Mutating a nanobody against Cmr5

The target is the bacterial CRISPR type III-B/RAMP module-associated protein Cmr5.

Target sequence: MFCPLQPREPVVNAKSPPKQTWEQQRAKHAWDTVSKLTGDKERKEFGTQAKKLPVRILTSGLGPSLAFLRAKKYAPELSKALNDWIKECAWAKRATETSGADADLMQKIIHGDAEFLRLATDECMAYLQWLVRFAEAADLVDTE

Starting nanobody, numbered sequentially along the chain: EVQLVESGGGLVQAGGSLRLSCVASGITISKRMLAWYRQPPGNERDWVATIADKYSVYADSVKGRFTVSRDNAKNTLYLQMNSLEPEDTATYYCWDFDENIWGQGTLVTVSS

The predicted pose of the binder on its target:
């Protein structure tokens, strides 16, 4: 886990519900993405590309890996999921204030600095873990 | 007024089995996204398993040994733990993603 862990907040009001951790938010977003996929071909392609993407990122980097998916038009829902998730991150929101409202993740990588790329890479890897878990579970149950 | 209450923890020898229960009130658990977490002594809370709709996913350390399931009639989430190891010693918590609530936890101690 590359994001710094925040100290556990003291319980000030016992009736206040606890906030979701960032890891729990990743899991929820990933499930919402996978559960909305329809069509056997779409689901299989999503699962295949999600399983391959971590290795591609580790070997070729995040930018080239996203460019590969775009060029081949593989699993557009996967690229969209990563883009949408990164937009939730505070450090990514600061970057878009200077890049324009419509900049997608690949544009932010091209125009951003090395720190943005490192943070985006770490976060995409952590988020992909959840996408892969749910995609595998869904493939095993829904292949029939 | 939504509550999750874990039970079924206890002392068990390595290689043994234990079934944890998480009884929900104020919500209906069918199809909900629910999870089991565990907190080993002196450590952070770790994810164990999640059930969402009809799918279940597991941390690598428990895959093949633990099974999450639910009984909608009893409004109860279960964690069946087999082939227990001393490293499984922890307080186990259930979590509901929609209400963002934890239970109070149930202690599992696995002795050598």
């Amino acid at each position: 886990m590359f994001c710094p862990l925040q100290p556990r907040e003291p319980v000030v009001n016992a009736k206040s519900p606890p906030k979701q951790t960032w890891e729990q938010q990743r899991a929820k977003h990933a499930w919402d993405t996978v559960s909305k996929l329809t069509g056997d071909k779409e689901r299989k392609e999503f699962g295949t590309q999600a399983k391959k993407l971590p290795v591609r990122i580790l070997t070729s980097g995040l930018g080239p890996s996203l460019a590969f998916l775009r060029a081949k038009k593989y699993a557009p829902e996967l690229s969209k999921a990563l883009n949408d998730w990164i937009k939730e991150c505070a450090w990514a929101k600061r970057a878009t204030e200077t890049s324009g409202a419509d900049a997608d993740l690949m544009q932010k990588i091209i125009h951003g600095d090395a720190e943005f790329l490192r943070l985006a890479t770490d976060e995409c890897m952590a988020y992909l873990q959840w996408l892969v878990r749910f995609a595998e579970a869904a493939d095993l149950v829904d292949t029939e | 007024e939504v509550q999750l209450v874990e039970s079924g923890g206890g002392l068990v020898q390595a290689g043994g089995s234990l079934r944890l229960s998480c009884v929900a009130s104020g919500i209906t658990i069918s199809k909900r996204m629910l999870a089991w977490y565990r907190q080993p002594p002196g450590n952070e809370r770790d994810w164990v398993a999640t059930i969402a709709d009809k799918y279940s996913v597991y941390a690598d350390s428990v895959k093949g040994r633990f099974t999450v399931s639910r009984d909608n009639a009893k409004n109860t989430l279960y964690l069946q733990m087999n082939s227990l190891e001393p490293e499984d010693t922890a307080t186990y918590y259930c979590w509901d993603f929609d209400e963002n609530i934890w239970g109070q936890g149930t202690l599992v101690t696995v002795s050598s």

All structures and binding changes described here are computational predictions, not experimental observations.

The first mutant changes Asn100 to Ile in the nanobody's CDR3, and the predicted effect on binding is favorable. Asn100 hydrogen-bonds to target Gln20. Isoleucine gives up that bond but lies against both Gln20 and Lys19 of the same target loop, probably meeting their nonpolar stretches. This mutant becomes the working design.

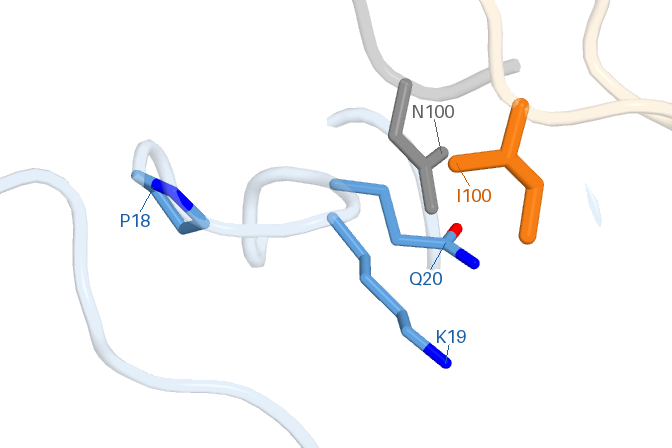
Asn100 to Ile beside target Pro18, Lys19 and Gln20, with the old side chain gray, the new one orange and target residues blue. These views use one predicted model apiece and draw its polar contacts as dashes; the description keeps to bonds found in a majority of the models.

For Thr50 to Val in CDR2, the model expects binding to rise. Threonine only grazes target Trp130 and Phe134, whereas valine settles against both. Replacing a hydroxyl with a methyl preserves the shape and plausibly suits these aromatic neighbors better. Nanobody Trp102 also gains contact with target Gln24. Val50 is carried forward.

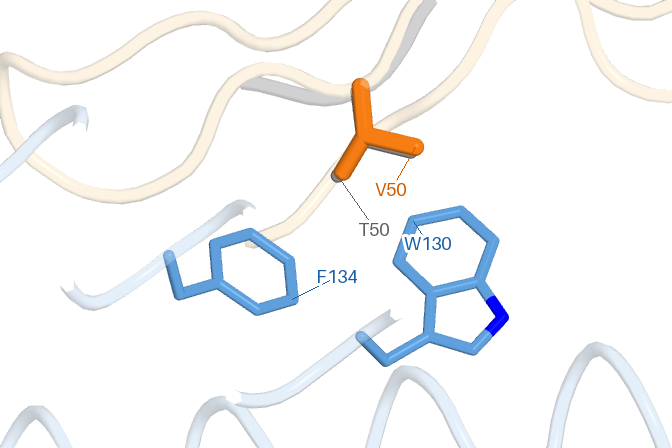
Thr50 to Val beside target Trp130 and Phe134.

The binder with Tyr55 to Ala in CDR2 and Phe97 to Trp in CDR3 is predicted to outbind the working design. Ala55 keeps the tyrosine's contacts with target Trp31 and Ala137 but no longer reaches Ala138 or Val141. Trp97 stays against target Gln24 and Lys28, leaves Ala27, and adds a hydrogen bond to the Gln24 backbone, which phenylalanine's ring cannot donate. That bond may help, but the two mutations cannot be credited separately. Both are kept.

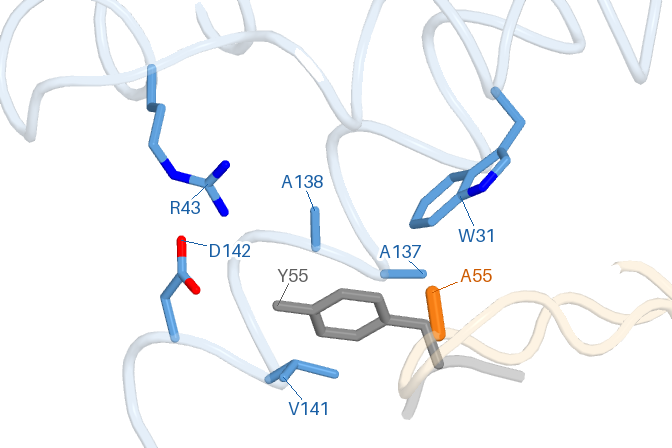
Tyr55 to Ala among target Trp31, Ala137, Ala138, Val141 and Asp142.

Following Asp53 to Arg in CDR2, predicted binding is sharply reduced. Aspartate rests against target Trp31, while arginine finds no lasting partner. The nanobody shifts, and its Met33, Val50 and Lys54 lose contact with target Ala27, Phe134 and Val141, respectively. A long, positive side chain appears to fit poorly here. Asp53 stays.

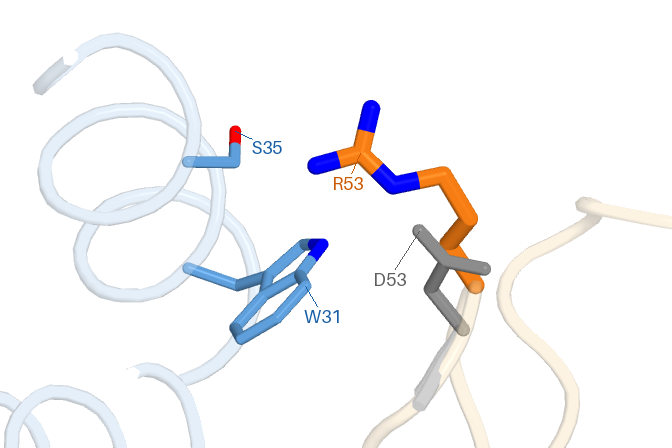
Asp53 to Arg near target Trp31 and Ser35.

When Val50 to Asn and Asp53 to Ser are applied together in CDR2, binding should weaken greatly. The model cannot place this mutant reliably, so its contacts are unknown. A polar amide may be a poor substitute for valine beside target Trp130 and Phe134, but the change next to target Trp31 could also be responsible. Neither mutation is kept.

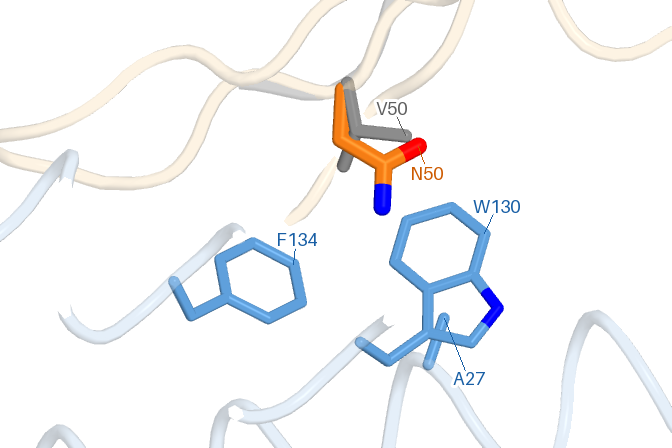
Val50 to Asn, laid onto the working design's pose, near target Ala27, Trp130 and Phe134.

After Ser56 to Arg in CDR2, the predicted affinity is about the same. Both side chains only brush target Ala137, and nanobody Ile100 picks up contact with target Lys19 to no clear benefit. Position 56 seems to lie at the margin of the interface, with room for a large charged group. The working design retains serine.

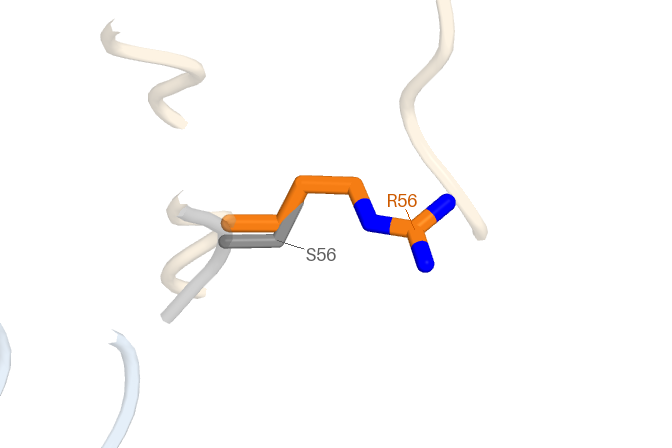
Ser56 to Arg, with no target residue near enough to be drawn.

The computed effect of Asp53 to Lys in CDR2 is strongly detrimental. In place of aspartate's contact with target Trp31, lysine forms a salt bridge with target Asp139 and a backbone hydrogen bond with Ala137. These interactions arise in a different binding pose, however, so they are not simply additions to the existing interface. As with arginine, extra length or reversed charge may disfavor the original arrangement. The mutant is set aside.

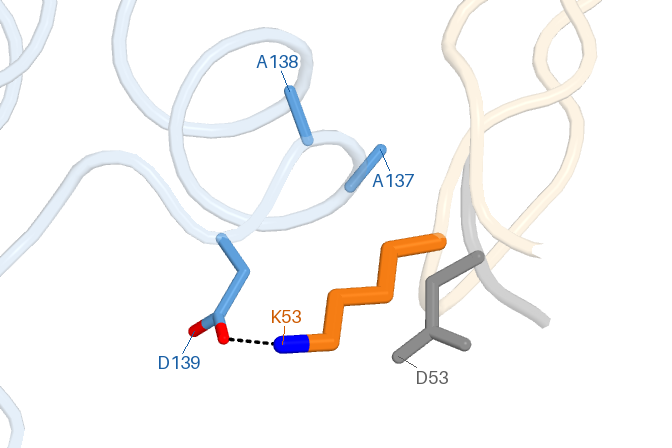
Asp53 to Lys, with the old binder laid onto the new pose, near target Ala137, Ala138 and Asp139.

For Trp95 to Gln with Ile100 to Val, both in CDR3, the model expects binding to fall. Tryptophan spans target Gln20 and Gln24, whereas glutamine only hydrogen-bonds to Gln24. Val100 touches target Pro18 and Lys19 as well as Gln20. The pose shifts, and nanobody Met33, Tyr37 and Val50 each lose contact with part of the target. Removing the broad ring may be the cause, though this pair alone cannot show it. Both mutations are dropped.

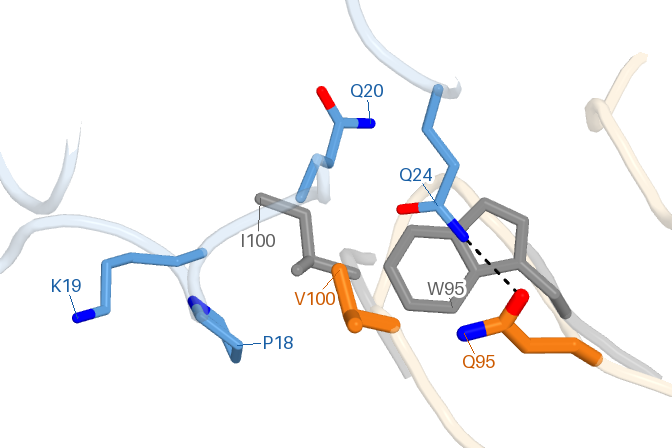
Trp95 to Gln and Ile100 to Val beside target Pro18, Lys19, Gln20 and Gln24.

The binder with Ala52 to Leu and Ala55 to Leu in CDR2 is predicted to underperform the working design by a wide margin. Both alanines touch target Trp31, and Ala55 also meets Ala137, but the mutant has no dependable modelled complex. Since position 55 previously accommodated tyrosine, crowding at 52 is the more tempting explanation, although it is unproven. The alanines remain.

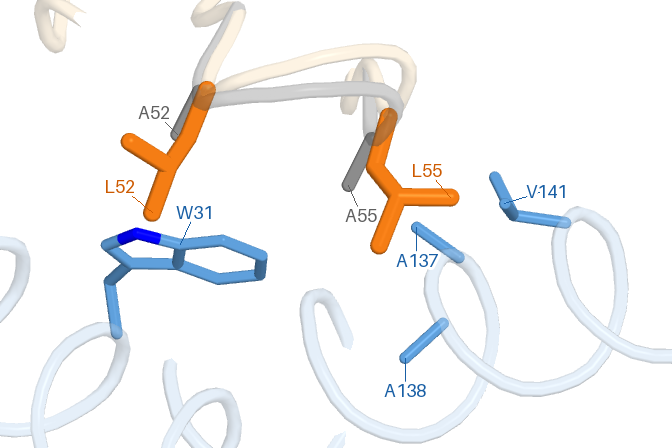
Ala52 to Leu and Ala55 to Leu, laid onto the working design's pose, near target Trp31, Ala137, Ala138 and Val141.

Following Ser56 to Ala in CDR2, modelled binding is essentially unaltered. Alanine, like serine, makes only glancing contact with target Ala137, so the hydroxyl appears to contribute little. The working design is unchanged.

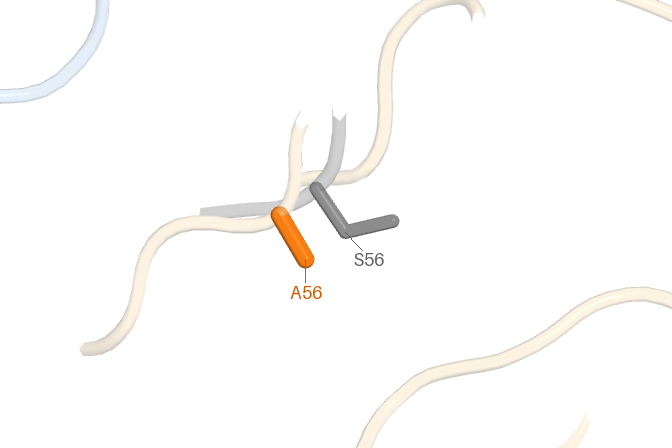
Ser56 to Ala, with no target residue within drawing range.

When Ala52 to Gln in CDR2 is combined with Ile100 to Thr in CDR3, the association is expected to weaken severely. No trustworthy pose emerges. Glutamine puts a longer, polar group where alanine meets target Trp31, and threonine offers less nonpolar surface than isoleucine to target Gln20. Either could matter, and neither is adopted.

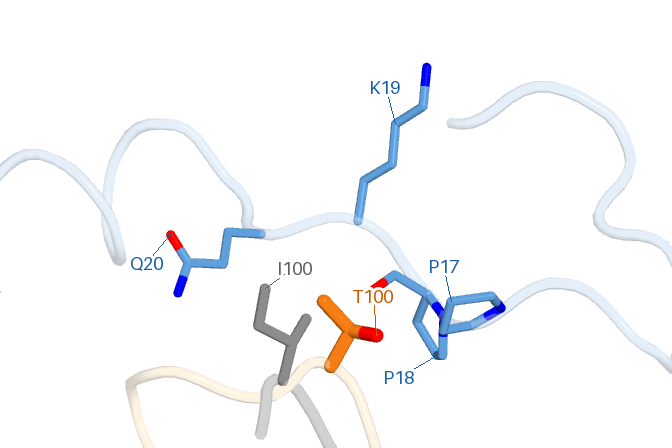
Ile100 to Thr, laid onto the working design's pose, near target Pro17, Pro18, Lys19 and Gln20.

After Asp98 to Glu in CDR3, the computed affinity is much the same. Aspartate is only just in reach of target Lys28, and glutamate makes no persistent contact. Opposite charges near one another do not guarantee a salt bridge, and lengthening the acid does not produce one here. Asp98 is retained.

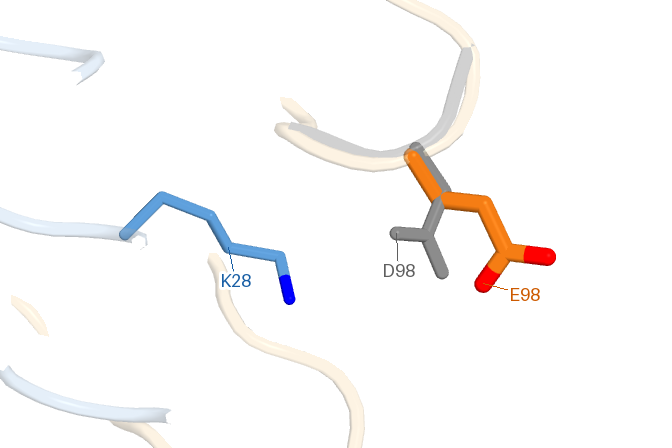
Asp98 to Glu near target Lys28.

The predicted effect of Trp97 to Tyr in CDR3 is roughly neutral. Tyrosine loses the hydrogen bond to the backbone of target Gln24 but lies along Gln24, Ala27 and Lys28, while nanobody Asp53 loses contact with target Trp31. The hydrogen bond therefore seems dispensable when another aromatic ring covers this helix. Trp97 stays in the working design.

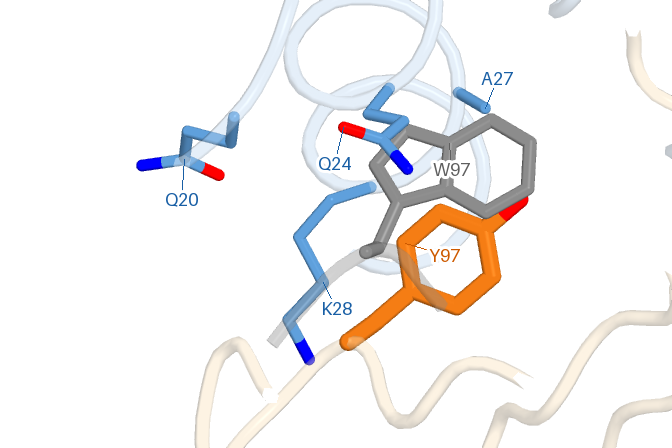
Trp97 to Tyr beside target Gln20, Gln24, Ala27 and Lys28.

For Met33 to Ile in CDR1, the model expects binding to fall steeply. Methionine reaches target Ala27, Lys28, Trp31 and Phe134, at the center of the site, whereas the mutant cannot be positioned with confidence. Both residues are hydrophobic, so shape is the likely difference: isoleucine is shorter and branches next to the backbone, while methionine is slender and flexible. Met33 is kept.

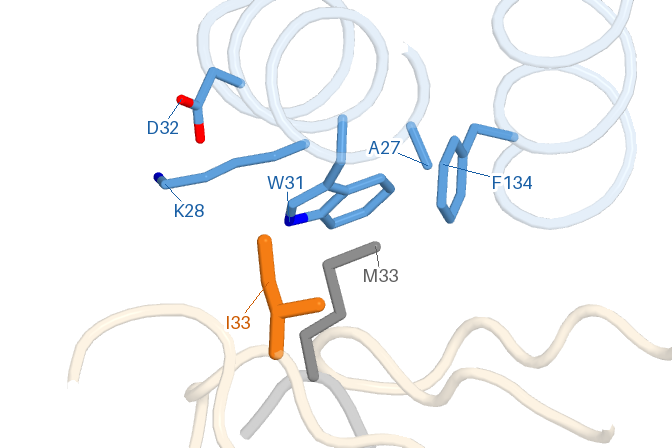
Met33 to Ile among target Ala27, Lys28, Trp31, Asp32 and Phe134.

The binder with Val50 to Tyr and Ala52 to Pro in CDR2 is predicted to fall far short of the working design. Tyr50 keeps target Trp130 but trades Phe134 for Ala27, and Pro52 touches Phe134 as well as Trp31. Nanobody Met33 loses those same partners, Ala27 and Phe134, suggesting that the bulkier pair displaces it. In CDR3, Trp95 also loses target Gln20, while Trp97 gains Gln20 and Gln25. The cost cannot be assigned to one mutation, and both are discarded.

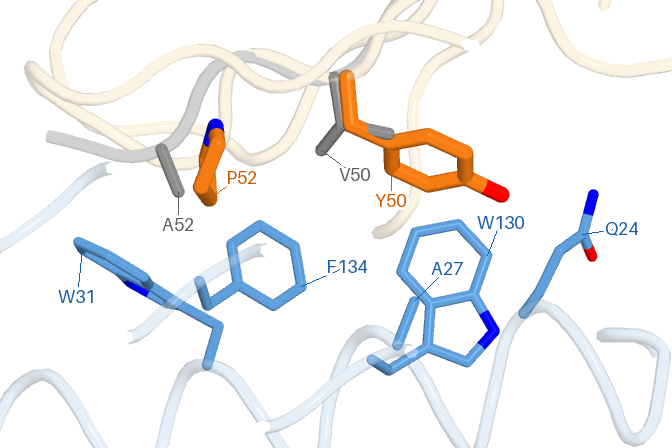
Val50 to Tyr and Ala52 to Pro among target Gln24, Ala27, Trp31, Trp130 and Phe134.

Following Ile100 to Val alone in CDR3, predicted binding is practically unaltered. Valine keeps target Gln20 and adds Lys19, while nanobody Lys54 loses target Val141. Either branched hydrocarbon seems to serve, which points to Trp95 to Gln as the likely liability in the earlier pair. The working design keeps isoleucine.

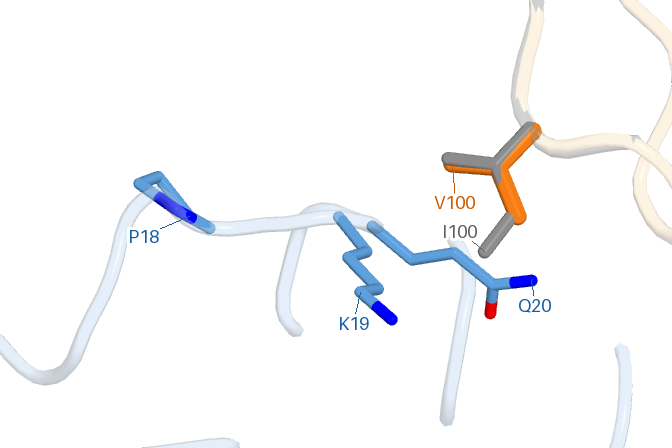
Ile100 to Val beside target Pro18, Lys19 and Gln20.

When Val57 to Glu is applied in CDR2, binding should weaken drastically. Valine lies against target Arg133 and Phe134, and the mutant yields no reliable pose. Although glutamate might seem a natural partner for arginine, this spot probably needs a nonpolar group against the arginine's stem and the phenyl ring. Val57 remains.

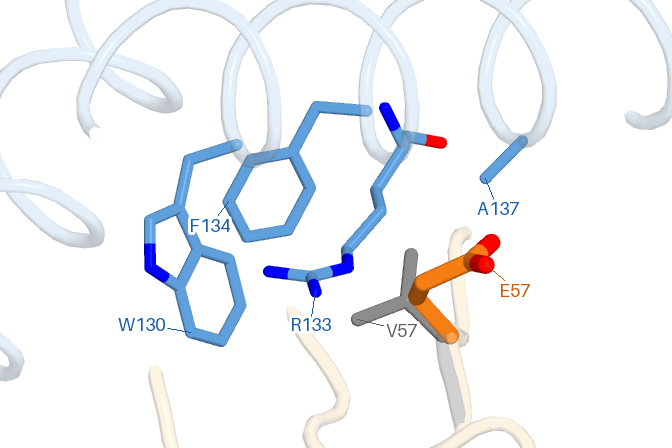
Val57 to Glu, laid onto the working design's pose, near target Trp130, Arg133, Phe134 and Ala137.

The best design overall thus combines Thr50 to Val, Tyr55 to Ala, Phe97 to Trp and Asn100 to Ile. It is predicted to bind far better than the starting nanobody, with a confidently modelled interface.

Final nanobody: EVQLVESGGGLVQAGGSLRLSCVASGITISKRMLAWYRQPPGNERDWVAVIADKASVYADSVKGRFTVSRDNAKNTLYLQMNSLEPEDTATYYCWDWDEIIWGQGTLVTVSS

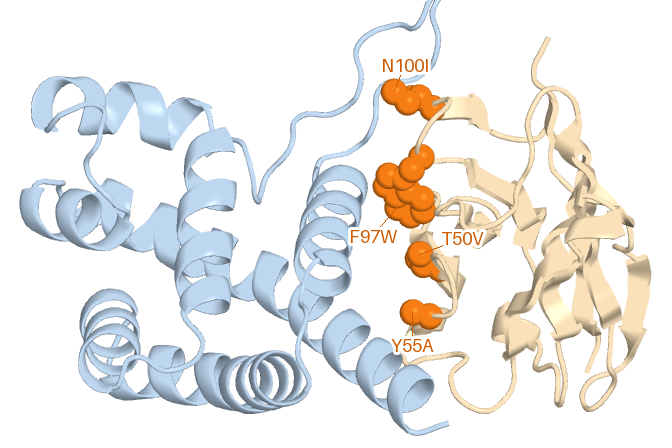
The final complex, with the target pale blue, the nanobody pale orange and the side chains that differ from the start as orange spheres.

The predictions favor a binder that fits closely against the helical surface around target Trp31, Trp130, Arg133 and Phe134. On the nanobody, this means flexible methionine at 33 and compact, nonpolar valines at 50 and 57, alongside framework Trp47. Alanine at 52, aspartate at 53 and alanine at 55 border target Trp31. Toward target Gln20, Gln24 and Lys28, the model favors tryptophan at 95, tryptophan or tyrosine at 97, and isoleucine or valine at 100, with framework Tyr37 hydrogen-bonding to target Gln24. Nanobody positions 56 and 98 tolerate the substitutions tried but gain nothing from them.

The predictions argue against isoleucine at 33, arginine or lysine at 53, glutamate at 57 and probably glutamine at 95. Larger residues at 52, and asparagine or tyrosine at 50, are also suspect, though they appear only in double mutants. On this surface, the model favors well-fitted nonpolar contact over added charge or bulk.